# A nanobody against arsenate reductase

The target is a glutaredoxin-dependent arsenate reductase from Gammaproteobacteria, and the binder is a 123-residue nanobody. Every structure and every change in binding described here is computed, not measured.

Target sequence: MCLINIYHNPKCSKSRKTLEILRKKKKKPKVIHYLIETPKDFELIRIANMLNKKVSEIVRVKDISIERERLLLSMDNYSISRWLSDNPKYIERPIVINHKKNKAVICRPPEKVLEVL

Starting nanobody: QVQLVESGGGLVQAGGSLRLSCAASESIDSFEFIGWFRQAPGPEREFVATIYISGGTTYYRNSVKGRFTISRDNAKNTVYLQMNNMKPEDTAVYYCAAVSIRSGLNSFDFNYWGQGTQVTVSS

Numbering runs sequentially along each chain, without an antibody scheme.

The starting design sits against a target helix bearing F42, E43, I45, R46 and N49. Binder F33, F47 and F110 gather around target F42, while binder E32 forms a salt bridge with target R46. CDR2 meets target N49, CDR3 runs alongside target R46, and framework N62 touches target D76.

Each design makes replacements in the binder and is compared with the incumbent, the best design so far.

## CDR2 and CDR3 along the target helix

How does Y52→F/S107→G affect recognition of the target?

Prediction: recognition suffers greatly. Y52 in CDR2 rests on target N49, and the backbone of S107 in CDR3 hydrogen-bonds to target R46. Glycine may loosen that loop, but the variant cannot be placed reliably, so this remains an inference.

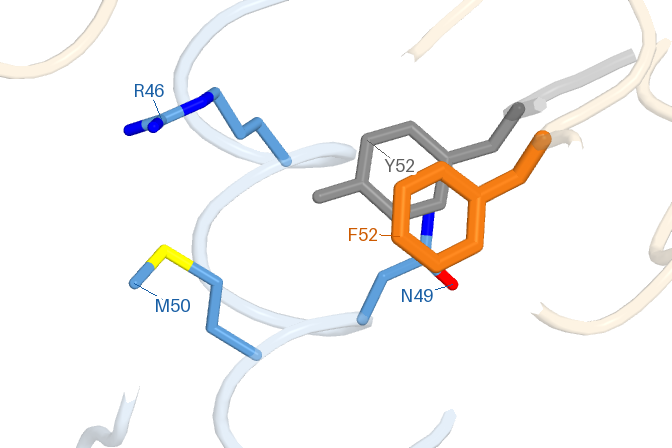
Y52→F near target R46, N49 and M50, with the old side chain gray, the new one orange and target residues blue. Only one of the repeated predictions is pictured each time, with dashes for its possible hydrogen bonds; only those that persist from model to model count as bonds in the text.

Is complex formation favoured or disfavoured by Y52→F/L105→F?

Prediction: disfavoured. Position 52 again loses its hydroxyl, while a ring replaces L105, whose backbone bonds to target R46. The variant's position is uncertain, and neither replacement can be singled out.

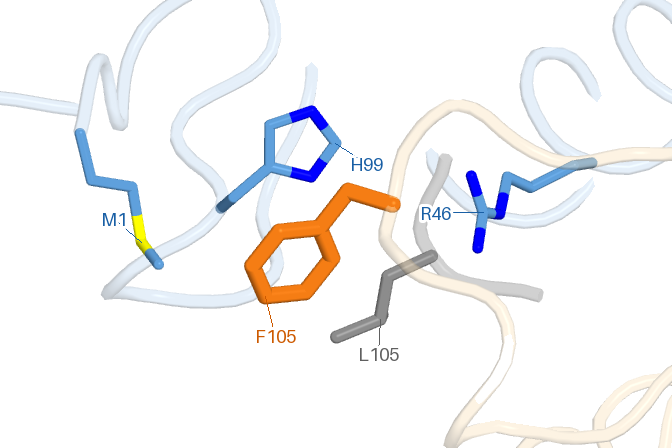
L105→F with target M1, R46 and H99.

Is binding diminished in the T57→S/F108→W variant?

Prediction: yes, sharply. T57 hydrogen-bonds to target N49, and F108 lies against target E43 and R46. Serine keeps the hydroxyl and tryptophan stays aromatic, yet no dependable binding geometry emerges. Shape may matter as much as chemical class.

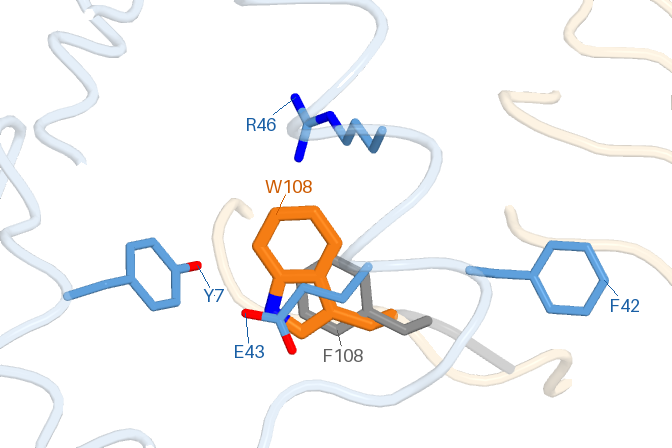
F108→W with target Y7, F42, E43 and R46.

Should we expect L105→R/F108→L to boost binding?

Prediction: no, expect a decline. Both positions normally meet target R46. A second positive charge may be unwelcome there, and leucine lacks the flat face of F108, though the model is too unsure to confirm either idea.

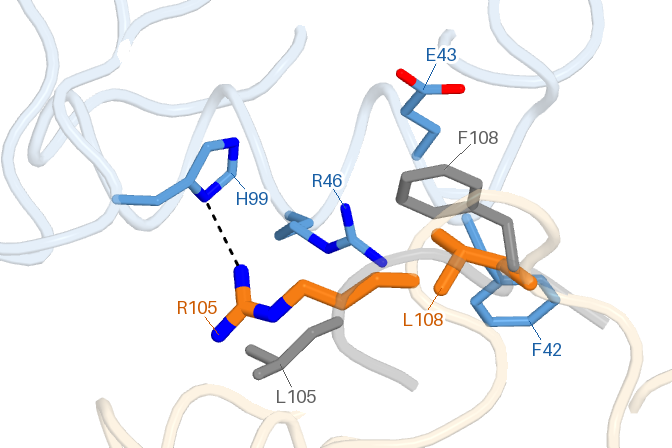
L105→R/F108→L with target F42, E43, R46 and H99.

Is Y52→P/S54→R affinity-enhancing, affinity-reducing or affinity-neutral?

Prediction: strongly affinity-reducing. Proline removes the ring lying on target N49 and could distort CDR2, while S54 has no lasting contact to lose. Where the variant sits is unresolved.

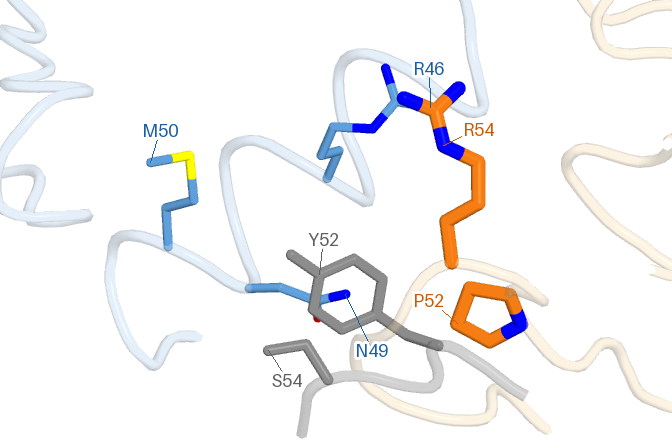
Y52→P/S54→R with target R46, N49 and M50.

Does binding drop with Y52→H/V99→L?

Prediction: yes, steeply. Histidine offers target N49 a smaller, more polar ring, and leucine enlarges a CDR3 position that has no regular target contact. No trustworthy complex is available to explain the loss.

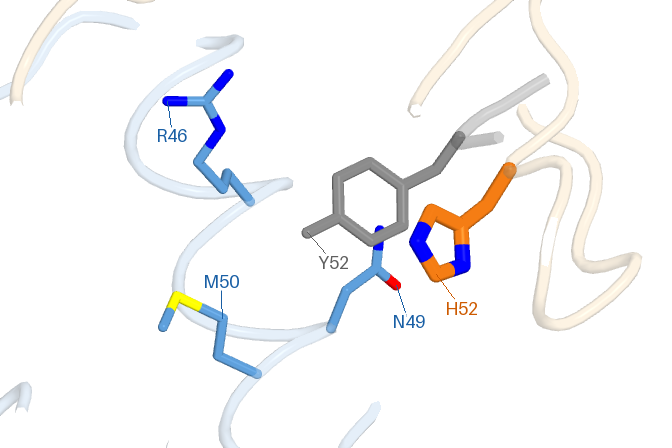
Y52→H with target R46, N49 and M50.

## Around target F42, R46 and N77

What does T50→S/L105→S do to recognition?

Prediction: recognition suffers badly. T50 in CDR2 only grazes target F42, and L105 holds target R46 through its backbone. Both replacements remove nonpolar bulk, which may help support the loops, but the new contacts cannot be established.

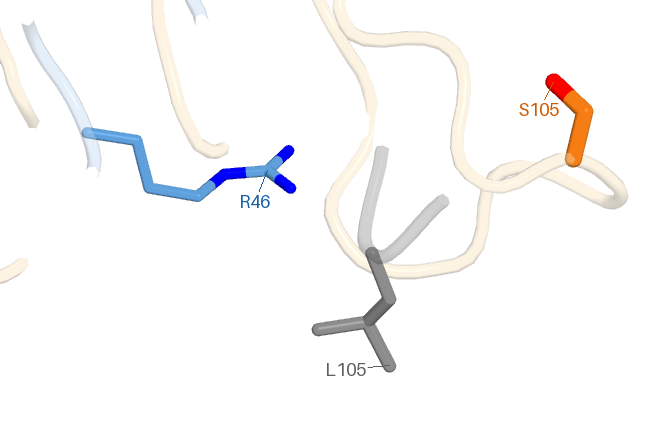
L105→S near target R46, with the variant laid onto the earlier design's pose.

Does F108→N/F110→W favour or disfavour the complex?

Prediction: it is heavily disfavoured, with no convincing placement. F108 covers target E43 and R46, and F110 meets target F42. Losing one ring while enlarging the other plausibly spoils the fit of CDR3.

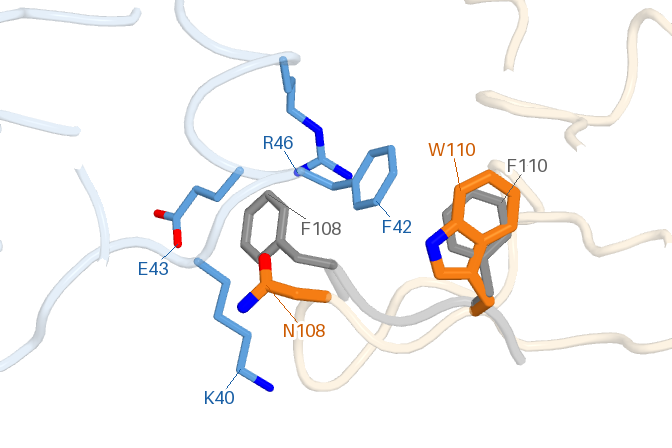
F108→N/F110→W with target K40, F42, E43 and R46, the variant laid onto the earlier design's pose.

Is binding diminished by Y59→F/D109→Y?

Prediction: yes, greatly. Y59 leans on target I45 and N77 and hydrogen-bonds to target N49, while D109 pairs with target K40. The replacements remove the hydroxyl and the charge behind those polar links, although the resulting arrangement is unclear.

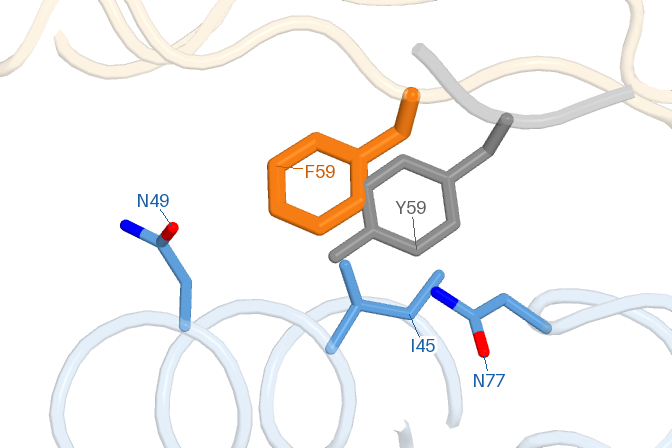
Y59→F with target I45, N49 and N77.

Should T50→R/L105→V give binding a boost?

Prediction: no, expect a large decline. Arginine puts a long, charged chain near hydrophobic target F42, and valine may alter the backbone that meets target R46. Both are guesses, since the model settles on no position. The starting design remains the incumbent.

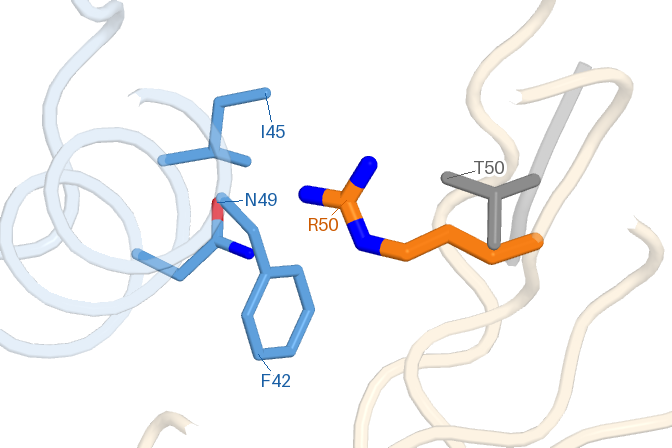
T50→R with target F42, I45 and N49.

## CDR2 and the rim of the site

How should we categorise G55→T/Y59→D for affinity?

Prediction: strongly affinity-enhancing. D59 gives up the tyrosine's contacts with target I45 and N49, but forms a salt bridge with target K54 and both touches and hydrogen-bonds to target N77. A carboxylate suits a lysine and an amide well.

Elsewhere, binder F33 gains contact with target R46, T50 settles against target F42, and N62 bonds to the backbone of target S74. Position 55 has no stable contact before or after, so D59 is the likelier cause, though it is not tested alone. This design becomes the incumbent.

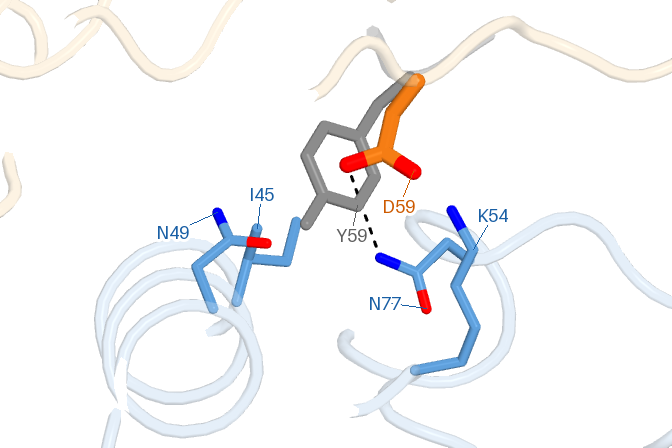
Y59→D with target I45, N49, K54 and N77.

In the T57→R/N106→F variant, does binding drop?

Prediction: yes, a long way. R57 trades a light touch on target N49 for a hydrogen bond to the backbone of target K53. F106 loses the asparagine's hydrogen bond to target N5 and merely brushes target C2 and N5, while binder F33 leaves target F42. The new bond apparently cannot offset these losses, and a positive charge near target lysines may add to the cost.

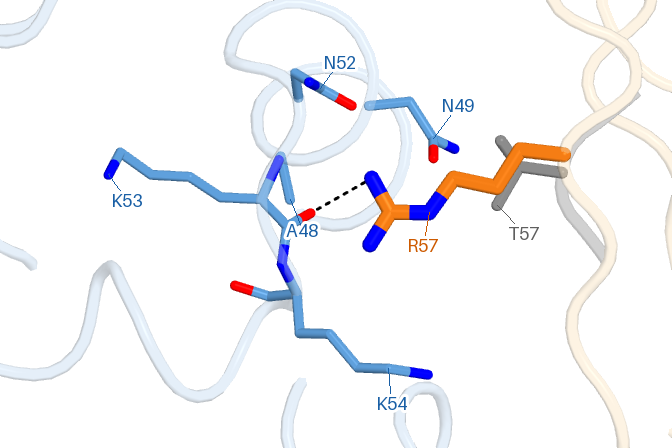
T57→R with target A48, N49, N52, K53 and K54.

How does recognition respond to Y52→F/V99→I?

Prediction: recognition improves. F52 keeps the contacts that tyrosine makes in the incumbent, with target R46 and N49, and adds target M50. I99 reaches target F42, which valine does not, and binder T57 closes onto target N49. Better nonpolar packing is a reasonable reading.

Y52→F also appears in two losing designs, with different partners and on the starting sequence, so its own effect is unsettled. Both replacements pass into the new incumbent.

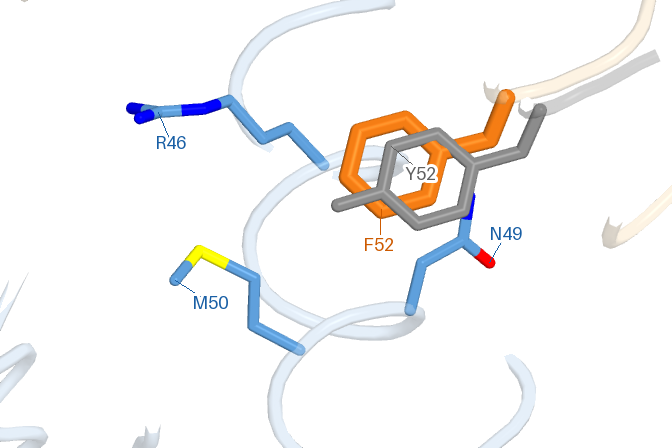
Y52→F with target R46, N49 and M50.

## CDR1 and CDR3 beside target R46

Is complex formation favoured or disfavoured by T58→S/N106→K?

Prediction: neither; it is about the same. S58 gains a faint contact with target K54, and K106 gives up the asparagine's marginal contacts with target N5, K30 and I32. Little seems to rest on these, and the incumbent stays.

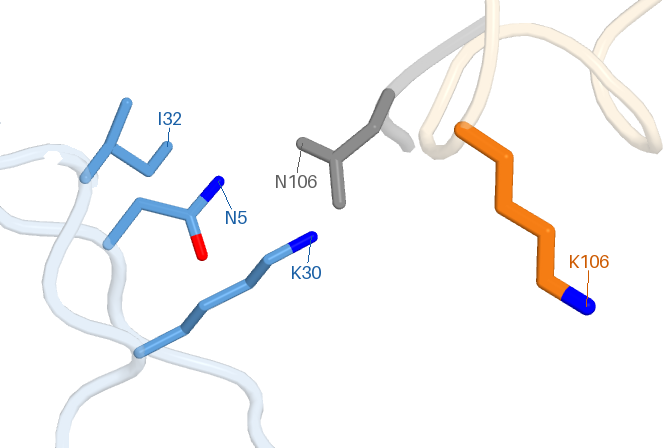
N106→K with target N5, K30 and I32.

Is binding diminished in the F33→L/G104→S variant?

Prediction: no, it is enhanced. F33 in CDR1 lies on target F42, I45 and R46, whereas L33 only skims target F42. Position 104, previously without a stable contact, now hydrogen-bonds to target R46 through both backbone and side chain.

Binder F37 comes against target F42 and F52 against target I45, although I99 leaves target F42 and D109 loses its salt bridge to target K40. The smaller leucine may let its neighbours settle while serine secures the arginine. The pair is carried forward as the incumbent.

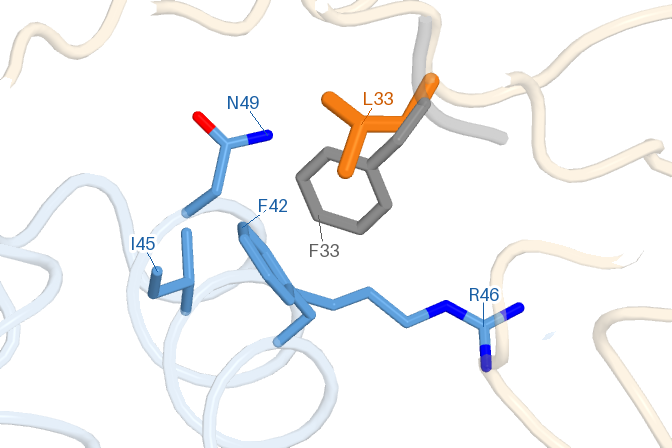
F33→L with target F42, I45, R46 and N49.

Should we expect a boost from F108→P/F110→Y?

Prediction: no, expect a steep decline. F108 spans target F42, E43 and R46, but proline reaches only E43. Y110 still meets target F42. Binder E32 and I99 gain packing, yet F47 leaves target F42 and the S104 side chain loses target R46. The missing ring at 108 is a plausible cause.

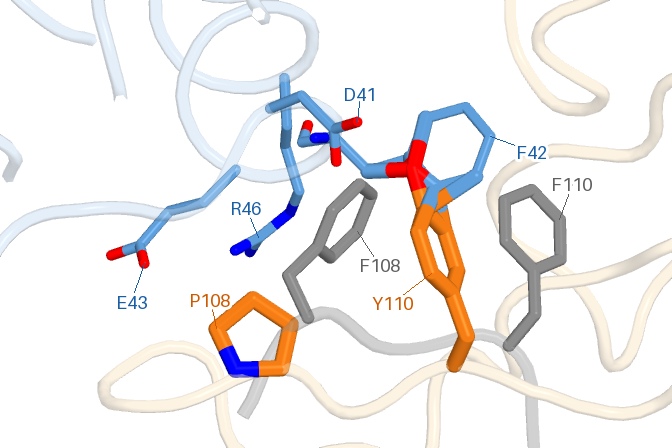
F108→P/F110→Y with target D41, F42, E43 and R46.

Does E32→K/F108→E enhance affinity, reduce it or leave it unchanged?

Prediction: strongly affinity-reducing. Lysine reverses the charge that pairs with target R46, and glutamate replaces a ring with an acid beside target E43. Repulsion is plausible at both sites, but the variant finds no credible placement.

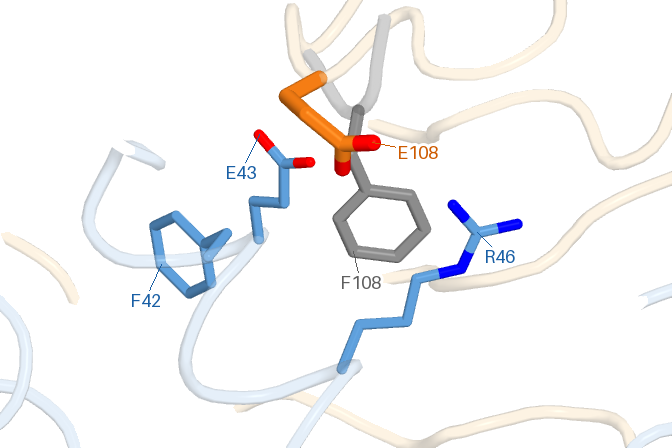
F108→E with target F42, E43 and R46, the variant laid onto the earlier design's pose.

## What the target wants

The best design overall carries F33→L/Y52→F/G55→T/Y59→D/V99→I/G104→S. It is predicted to bind far better than the start, with a confidently modelled interface.

Final nanobody: QVQLVESGGGLVQAGGSLRLSCAASESIDSFELIGWFRQAPGPEREFVATIFISTGTTDYRNSVKGRFTISRDNAKNTVYLQMNNMKPEDTAVYYCAAISIRSSLNSFDFNYWGQGTQVTVSS

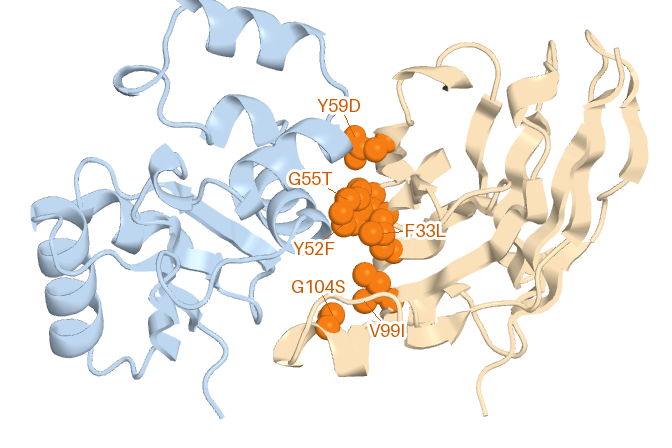
The final complex, with the target pale blue, the binder pale orange and side chains that differ from the start as orange spheres.

The predictions favour a largely aromatic pocket for target F42, built from binder F37, F47, T50, F108 and F110. For target R46, they favour an acid at binder 32, a small hydrogen-bonding residue at 104, and phenyl rings at 52 and 108 alongside it.

At the rim, they favour binder T57 hydrogen-bonding to target N49, aspartate at 59 meeting target K54 and N77, and N62 holding target S74 and D76. Binder L105 ends up against target H99, while the salt bridge to target K40 appears dispensable.

They discourage replacing binder F108 or L105, since every such design is predicted to lose ground. They also weigh against positive charge at binder 32, 50 or 57, and proline or histidine at 52. All replacements come in pairs, so these preferences are inferences from combinations.